# A helical minibinder against a marine formyl transferase domain

The chemical problem at this site is its mixed character. Leucines and aromatic rings lie between basic side chains on one part of the surface and glutamates on another, so a binder must cover a greasy patch while accommodating both kinds of charge. The target is a formyl transferase N-terminal domain-containing protein from a marine metagenome, and the binder has 72 residues. All structures and outcomes here are computed; none comes from an experiment.

Target sequence: MIRIYTKQRHISKITKFLNSLNIEHQIYTIKDNPSITPFDLGVSYCYPRKITDPLLSTPKKGFVNYHPAPLPMYKGPTELDDAIKNKEMQWGVTVHHMDKNYDSGPIIQIKKIDLHEPPTSPQELGALSHYFLFQLFKETVLDIYRGNAVTAK

Starting binder: MAKKLSPEAFAKLVKAILKEFEEKLKSASPENMKKLLEEAEKEIDEAGDRLTVKMLQALINAVGDLFFRFRQ

In silico complex, binder last:
């Protein structure tokens, strides 16, 4: 079973996708009490709190984090503003294993995004990032859950 | 299927989305504007599989410009 730690705005699309594949899952937001009952895979998907022990070490397969920027370069809270300043034309979104340092842990995959023009605002880049992050989630979560190799696309 | 919209179909999509949200924004309270933005983002996400990156950037910017005009 997969547990998803995310924000309210992402619940509907994640649940719809996992239900379409008959994948048993539970959704947690910051309003829920954390549970350390056994489960197989933890997924942090734009989750606003730090995930720490004992929760972090509870799932058999650990936690993975879906980060809406290319790591390791863009791991701070100002990453969108920094990307605008740098006039980035090559963007990305990342899934990686979690450790207690939040945006640390081995990278599983980066989905690279070649932009047609530099983004003009953090809001534009954020919307792009959220769209492509969900594509990355759909492309990788089952292989991660089943212990299959994740191939760069 | 990774079939992308034709330029004509994309123009119709953009026009339809902008018309829908412009009508809703004319009567929106500040609280409702936040909900409307979330609705617009959902429609963009649902269309995204049919859009190139160029189209996706264009649609996001068009919606953002629309909401900017009503933020006052």
């Amino acid at each position: 079973m997969i547990r998803i730690y995310t924000k309210q705005r992402h619940i509907s699309k994640i649940t719809k996708f996992l239900n379409s594949l008959n994948i048993e899952h539970q959704i947690y937001t910051i309003k829920d009490n954390p549970s350390i009952t056994p489960f197989d895979l933890g997924v942090s998907y734009c989750y606003p709190r730090k995930i720490t022990d004992p929760l972090l070490s509870t799932p058999k397969k650990g936690f993975v984090n879906y980060h809406p920027a290319p790591l390791p370069m863009y791991k701070g809270p100002t990453e969108l503003d920094d990307a605008i300043k740098n006039k980035e034309m090559q963007w990305g979104v990342t899934v990686h294993h979690m450790d207690k340092n939040y945006d640390s842990g081995p990278i599983i995959q980066i989905k690279k995004i070649d932009l047609h023009e530099p983004p003009t605002s953090p809001q534009e880049l954020g919307a792009l990032s959220h769209y492509f992050l969900f594509q990355l989630f759909k492309e990788t979560v089952l292989d991660i859950y089943r212990g299959n190799a994740v191939t760069a696309k | 299927m990774a079939k992308k919209l034709s330029p004509e179909a994309f123009a119709k999509l953009v026009k339809a989305i902008l018309k829908e949200f412009e009508e809703k924004l004319k009567s929106a309270s500040p609280e409702n504007m936040k909900k409307l933005l979330e609705e617009a983002e959902k429609e963009i996400d649902e269309a995204g599989d049919r859009l190139t990156v160029k189209m996706l950037q264009a649609l996001i910017n068009a919606v953002g410009d629309l909401f900017f005009r009503f933020r006052q």

At the start, the binder's second helix offers Glu41 to the target's Arg9, while Gly48 and Asp49 hydrogen-bond to the target's Tyr131. Its third helix lays Val53, Leu56 and Ile60 against a surface that includes the target's Leu115, Leu128 and Phe132, with Gln57 and Asn61 reaching the target's Glu124. Every swap is made in the binder, on the best design so far, which I call the baseline.

Trial 1. Aspartate 45 goes to glutamate and glycine 48 to valine, both in the second helix. The variant's predicted grip is looser than before. Glu45 makes a salt bridge to the target's Lys13, which the aspartate only grazed, and Val48 leans on the target's Tyr131 and Gln135. However, the hydrogen bonds from binder positions 48 and 49 to Tyr131 disappear. Valine may be crowding the ring, though this pair cannot separate the two effects.

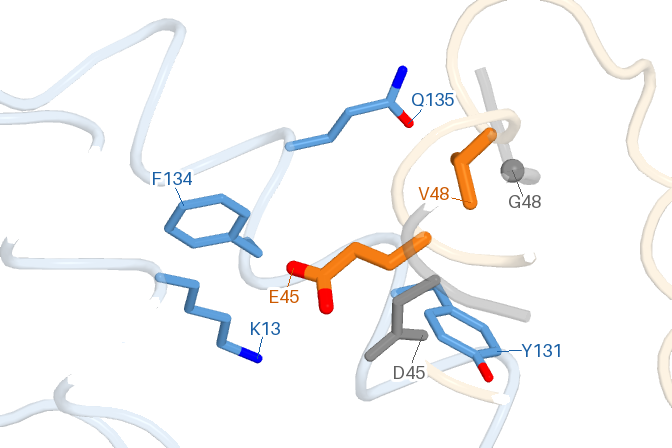
Aspartate 45 to glutamate and glycine 48 to valine near the target's Lys13, Tyr131 and Gln135, with old side chains gray, new ones orange and target residues blue. Each close-up shows one of several predicted models, with close polar atoms joined by dashes; some don't hold up in repeat predictions, and the text doesn't count them.

Trial 2. Valine 53, in the third helix, goes to aspartate. From what the model says, this likely diminishes binding severely. Valine rests against the target's Leu115, whereas the aspartate variant cannot be placed reliably on the target. The probable cost is that of stripping water from a carboxylate beside a leucine that offers nothing in return.

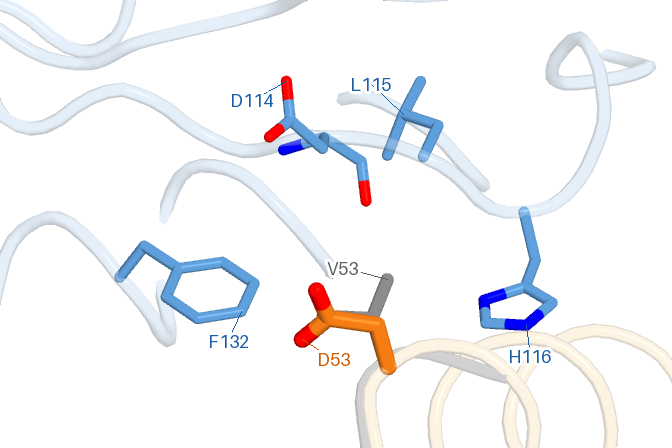
Valine 53 to aspartate, overlaid on the earlier pose, near the target's Asp114, Leu115, His116 and Phe132.

Trial 3. Glycine 48 goes to phenylalanine. According to the structural model, this decreases binding. The glycine's backbone hydrogen-bonds to the target's Tyr131; with phenylalanine, the docking is too uncertain to read contacts from. Taken with the valine variant, this suggests that the helix approaches the target too closely here to admit a bulky side chain.

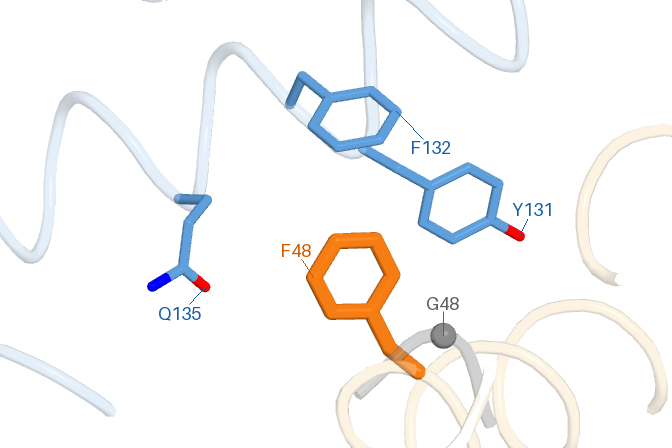
Glycine 48 to phenylalanine beside the target's Tyr131, Phe132 and Gln135.

Trial 4. Glutamate 41 goes to alanine and aspartate 45 to glutamate. The variant is predicted to bind about as well as the baseline. Ala41 gives up the salt bridge to the target's Arg9 and finds no lasting partner, while Glu45 gains one to the target's Lys13. One ion pair is traded for another, and the effects may simply cancel.

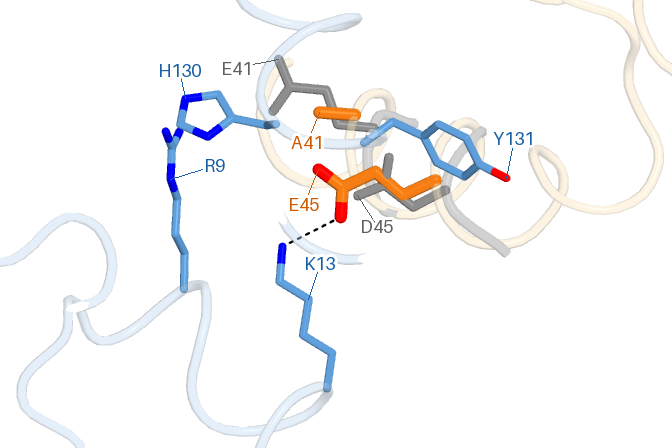
Glutamate 41 to alanine and aspartate 45 to glutamate near the target's Arg9, Lys13 and Tyr131.

Trial 5. Aspartate 45 goes to glutamate, this time alone. The swap is expected to make binding tighter. One extra methylene turns a marginal approach into a salt bridge with the target's Lys13 and a contact with its Tyr131, and the binder's Glu41 now also touches the target's Ala127. In hindsight, Val48 and Ala41 each appear to have offset this benefit. Glu45 joins the baseline.

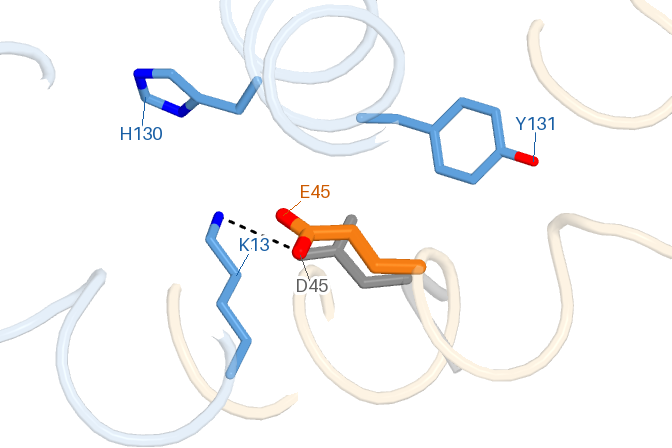
Aspartate 45 to glutamate with the target's Lys13, His130 and Tyr131.

Trial 6. The new glutamate 45 goes to lysine. Introduced into the binder, this gives a predicted affinity that is badly compromised. The glutamate pairs with the target's Lys13, but the lysine variant has no dependable bound arrangement. Lysine has ample reach, so I read this as a matter of charge, with a cation now facing another cation.

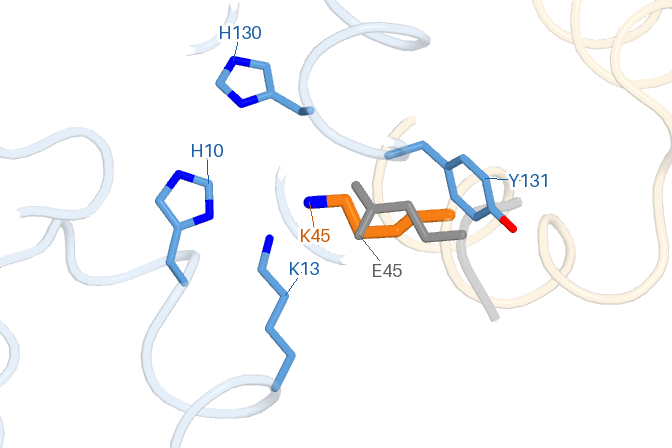
Glutamate 45 to lysine near the target's His10, Lys13, His130 and Tyr131.

Trial 7. Aspartate 49 goes to isoleucine and lysine 54 to methionine. The modelled grip is far looser than before. In the baseline, Asp49 of the second helix makes two hydrogen bonds to the target's Tyr131, and Lys54 of the third lies against the target's His116. The variant yields no trustworthy complex. Losing the aspartate's side-chain bond is a plausible cause, but either swap could be responsible.

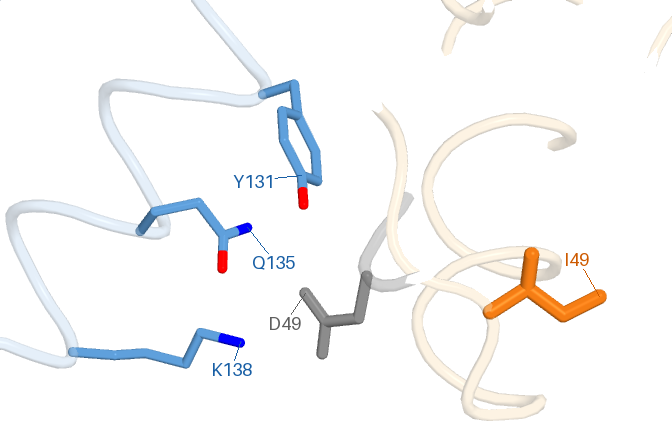
Aspartate 49 to isoleucine, overlaid on the earlier pose, near the target's Tyr131, Gln135 and Lys138.

Trial 8. Valine 53 goes to aspartate again, now with Glu45 present. The model says this likely weakens binding greatly. Once more, a nonpolar contact with the target's Leu115 gives way to a complex that cannot be modelled with confidence. The added salt bridge on the second helix seems unable to pay for a charge on this greasy patch.

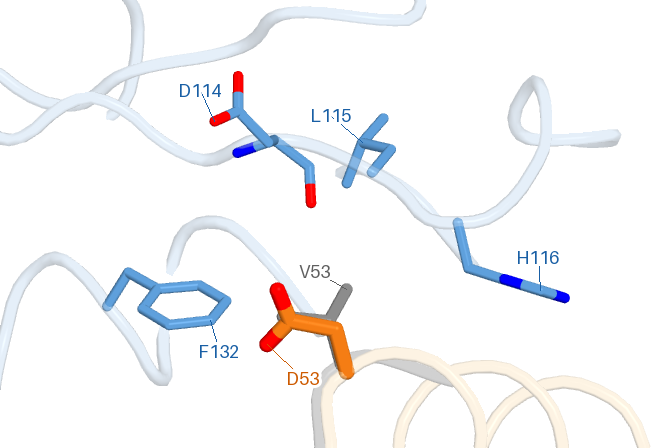
Valine 53 to aspartate in the Glu45 design, overlaid on the earlier pose, near the target's Asp114, Leu115 and Phe132.

Trial 9. Asparagine 61 goes to arginine and phenylalanine 67 to tyrosine, both in the third helix. According to the structural model, the pair increases binding. Asn61 reaches only the target's Glu124. Arg61 forms salt bridges with both Glu117 and Glu124, and hydrogen-bonds to Thr120 and the backbone of Pro118, a natural use of a long side chain with several donors. The binder's Ile60 and Phe68 also gain contacts with the target's Gln123. Position 67 has no steady partner before or after, so arginine is the likelier contributor, although it is not tested alone. Both swaps enter the baseline, in which Glu41 hydrogen-bonds to Gln123 and Glu45 pairs with the target's Arg9 as well as Lys13.

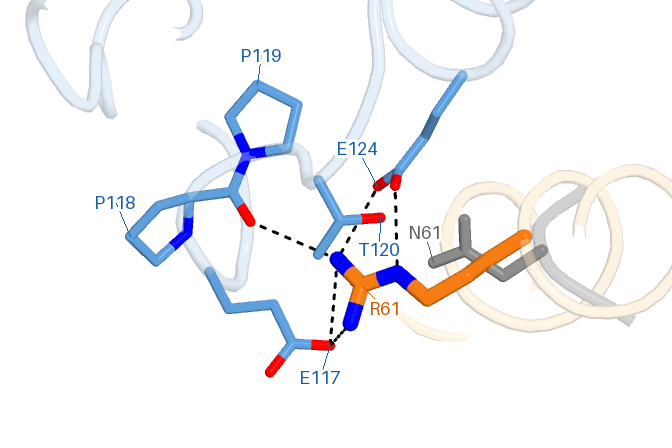
Asparagine 61 to arginine with the target's Glu117, Pro118, Thr120 and Glu124.

Trial 10. Leucine 37 goes to arginine and glutamate 41 to leucine, a turn apart on the second helix. The variant is predicted to bind less avidly than the baseline. Arg37, like the leucine, only brushes the target's Gln123. Leu41 keeps the contact with the target's Ala127 but cannot hydrogen-bond to Gln123. The binder's Ile60 also loses its bond to Gln123, and Glu45 its bridge to Arg9, so the pair appears to unsettle a wider polar network.

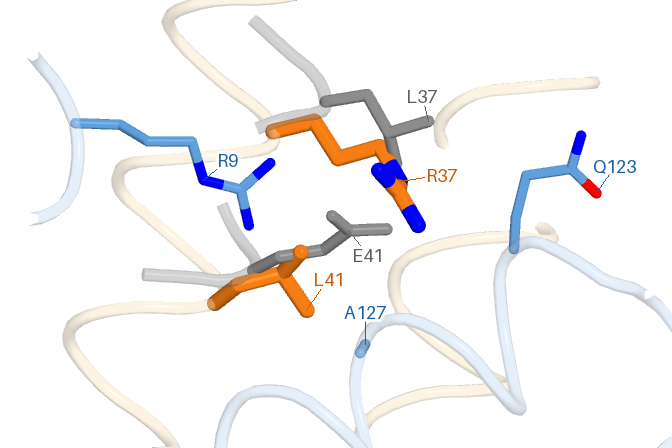
Leucine 37 to arginine and glutamate 41 to leucine near the target's Arg9, Gln123 and Ala127.

Trial 11. Leucine 37 goes to glutamine and glutamine 57 to tyrosine. Together these are expected to make binding much weaker. Gln57, in the third helix, hydrogen-bonds to the target's backbone at His116 and Glu117 and to Glu124; Tyr57 merely rests against Glu124. Gln37 has no steady contact, the bonds from the binder's Glu41 and Ile60 to Gln123 vanish, and the binder's Asp65 comes close to the like-charged Glu124. I suspect the ring is a poor substitute for an amide that both donates and accepts, but position 37 may share the blame.

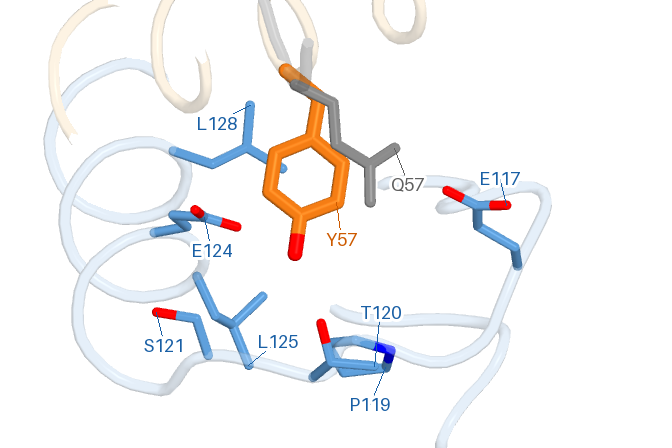
Glutamine 57 to tyrosine among the target's Glu117, Thr120, Glu124 and Leu128.

Trial 12. Phenylalanine 68, late in the third helix, goes to glutamate. The computed affinity is conserved. The ring lies against the target's Gln123, and the glutamate makes no lasting contact, so this peripheral touch seems to be worth little. The baseline keeps Phe68.

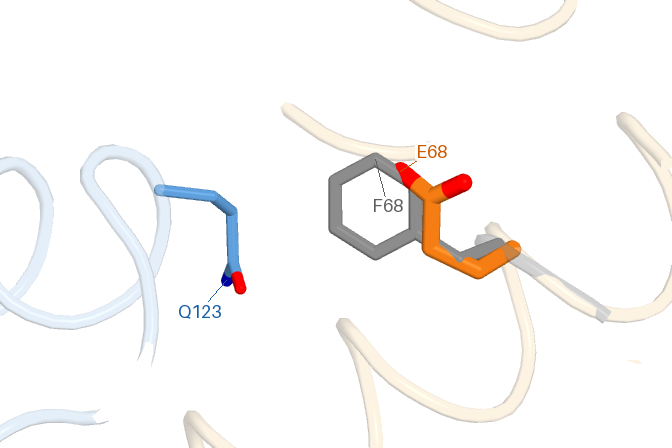
Phenylalanine 68 to glutamate near the target's Gln123.

Trial 13. Lysine 42, in the second helix, goes to arginine. The predicted grip is no tighter or looser than before. Lysine skims the target's Arg9 and Ser12, and arginine skims only Arg9. With the charge preserved and so little contact, there is presumably little to gain or lose, and the swap is not kept.

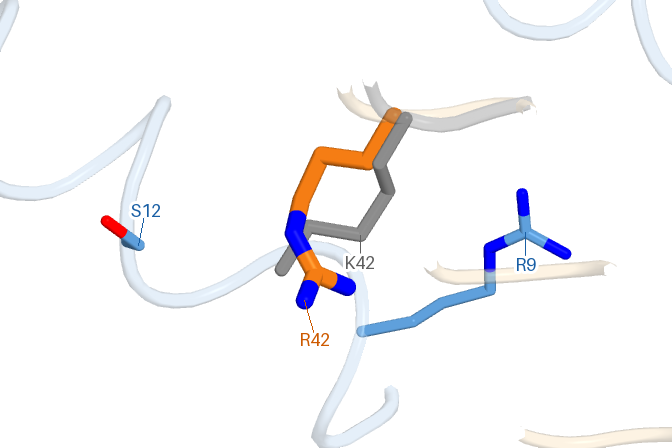
Lysine 42 to arginine near the target's Arg9 and Ser12.

Trial 14. The binder's leucine 13 goes to phenylalanine and its serine 27 to lysine. From what the model says, these likely have no effect on binding. Both lie in the first helix, and neither engages the target consistently before or after, which fits a supporting role for that helix. The baseline stands.

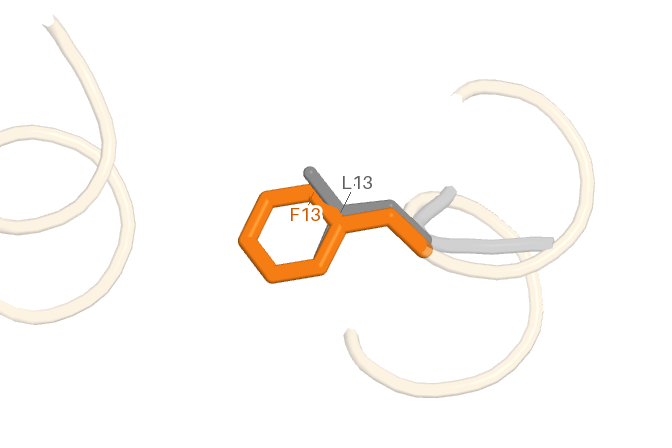
The binder's leucine 13 to phenylalanine, with no target residue close enough to draw.

Trial 15. Leucine 37 goes to arginine and isoleucine 60 to methionine. According to the structural model, binding is essentially unaffected. Arg37 now settles against the target's Gln123, and the binder's Glu38 meets the target's Arg9. Met60 retains the backbone bond to Gln123 and the nonpolar contacts with Ala127 and Leu128, but no longer touches Glu124. A flexible hydrophobe appears acceptable here, at least in this combination. Neither swap is carried forward.

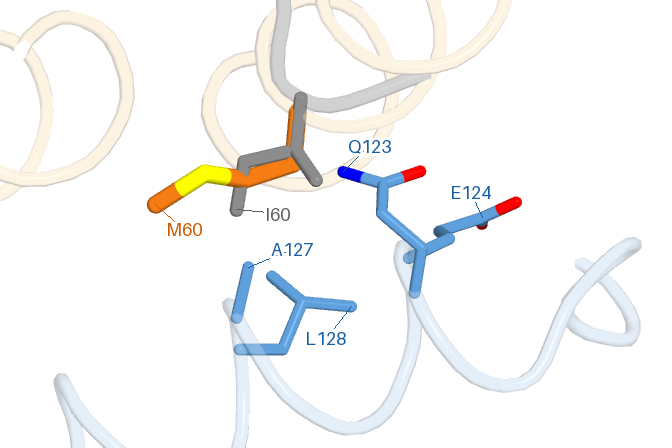
Isoleucine 60 to methionine with the target's Gln123, Glu124, Ala127 and Leu128.

Trial 16. Glutamate 41 goes to arginine. The variant is predicted to bind far less avidly than the baseline. Arg41 still touches the target's Ala127, but the hydrogen bond to Gln123 is gone. Three other binder links fail with it: Glu45 to Arg9, Asp49's side chain to Tyr131, and Ile60 to Gln123. A positive charge near the target's Arg9 may push the second helix out of position.

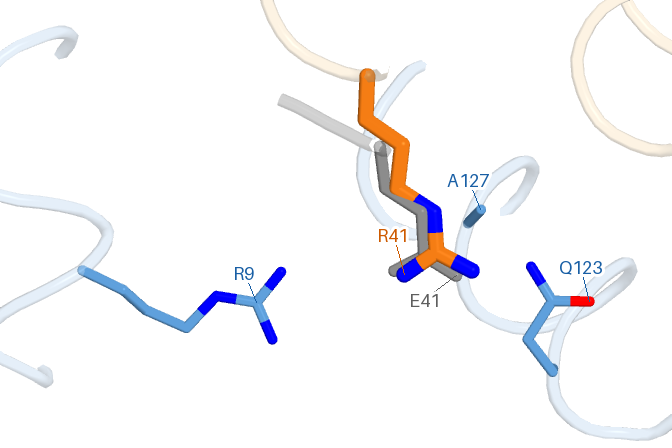
Glutamate 41 to arginine near the target's Arg9, Gln123 and Ala127.

Trial 17. Leucine 37 goes to isoleucine and glutamate 41 to threonine. These are expected to make binding far weaker. Ile37 stays at the margin of the target's Gln123, while Thr41 loses both the bond to that residue and the contact with Ala127. Threonine is probably too short, and two beta-branched residues may also strain the helix. The contacts alone do not explain so large a drop.

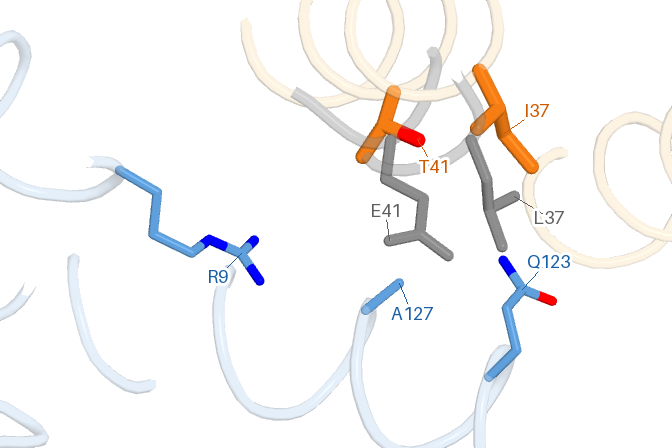
Leucine 37 to isoleucine and glutamate 41 to threonine near the target's Arg9, Gln123 and Ala127.

Trial 18. Leucine 37 goes to arginine by itself. The predicted affinity is compromised. Arginine makes fuller contact with the target's Gln123 than leucine does, yet the binder's Glu41 and Ile60 lose their hydrogen bonds to it, and Arg61 loses its bond to the target's Thr120. One new contact seems to displace better ones. This swap could therefore account for the decline in trial 10, and Met60 may have compensated for it in trial 15.

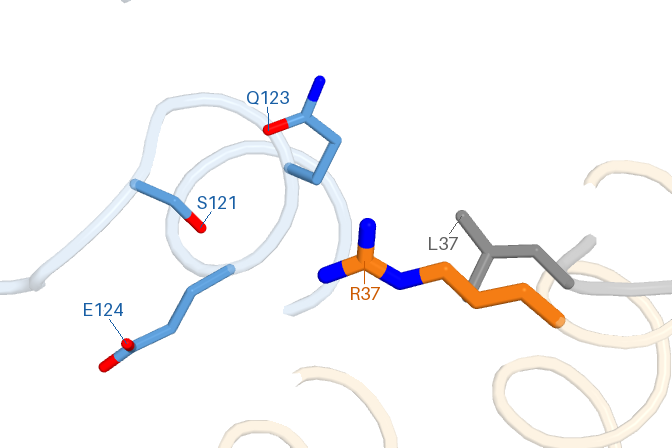
Leucine 37 to arginine near the target's Ser121, Gln123 and Glu124.

The best design overall is the one from trial 9, carrying aspartate 45 to glutamate, asparagine 61 to arginine and phenylalanine 67 to tyrosine. It is predicted to bind far better than the starting design, and its interface is modelled with confidence.

Final binder: MAKKLSPEAFAKLVKAILKEFEEKLKSASPENMKKLLEEAEKEIEEAGDRLTVKMLQALIRAVGDLYFRFRQ

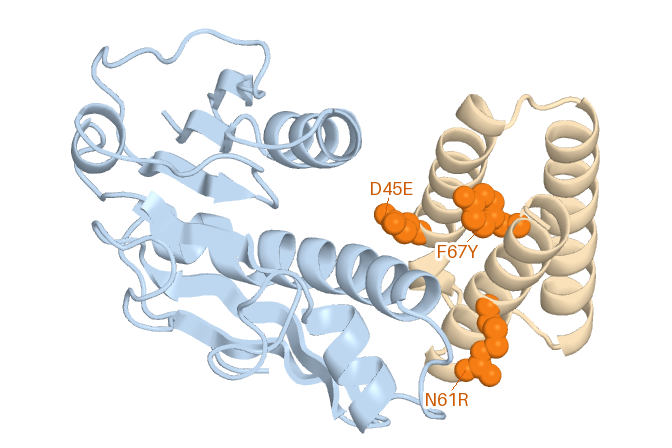
The whole final complex, with the target pale blue, the binder pale orange and the side chains that differ from the start as orange spheres.

For this target, the predictions favor a nonpolar center flanked by complementary charges. On the binder's second helix, they favor glutamate at 45, long enough to reach the target's Arg9 and Lys13, and glutamate at 41, bonded to the target's Gln123. Glycine at 48 allows a close approach to the target's Tyr131. Aspartate at 49 bonds to the same tyrosine and is worth keeping, though it was changed only as part of a pair.

On the third helix, the favored design sets Val53, Leu56 and Ile60 against the target's Leu115, Leu128, Tyr131 and Phe132. It keeps glutamine at 57 to bond with the target's loop backbone and places arginine at 61 to span the target's Glu117 and Glu124, with the evidence for both coming from paired swaps. Binder positions 13, 27, 42 and 68 tolerate the changes tried.

The predictions argue against positive charge at 41 or 45, bulk at 48, a carboxylate at 53 and a lone arginine swap at 37. They also discourage gaining a contact at the expense of the existing hydrogen bonds to the target's Gln123 and Tyr131.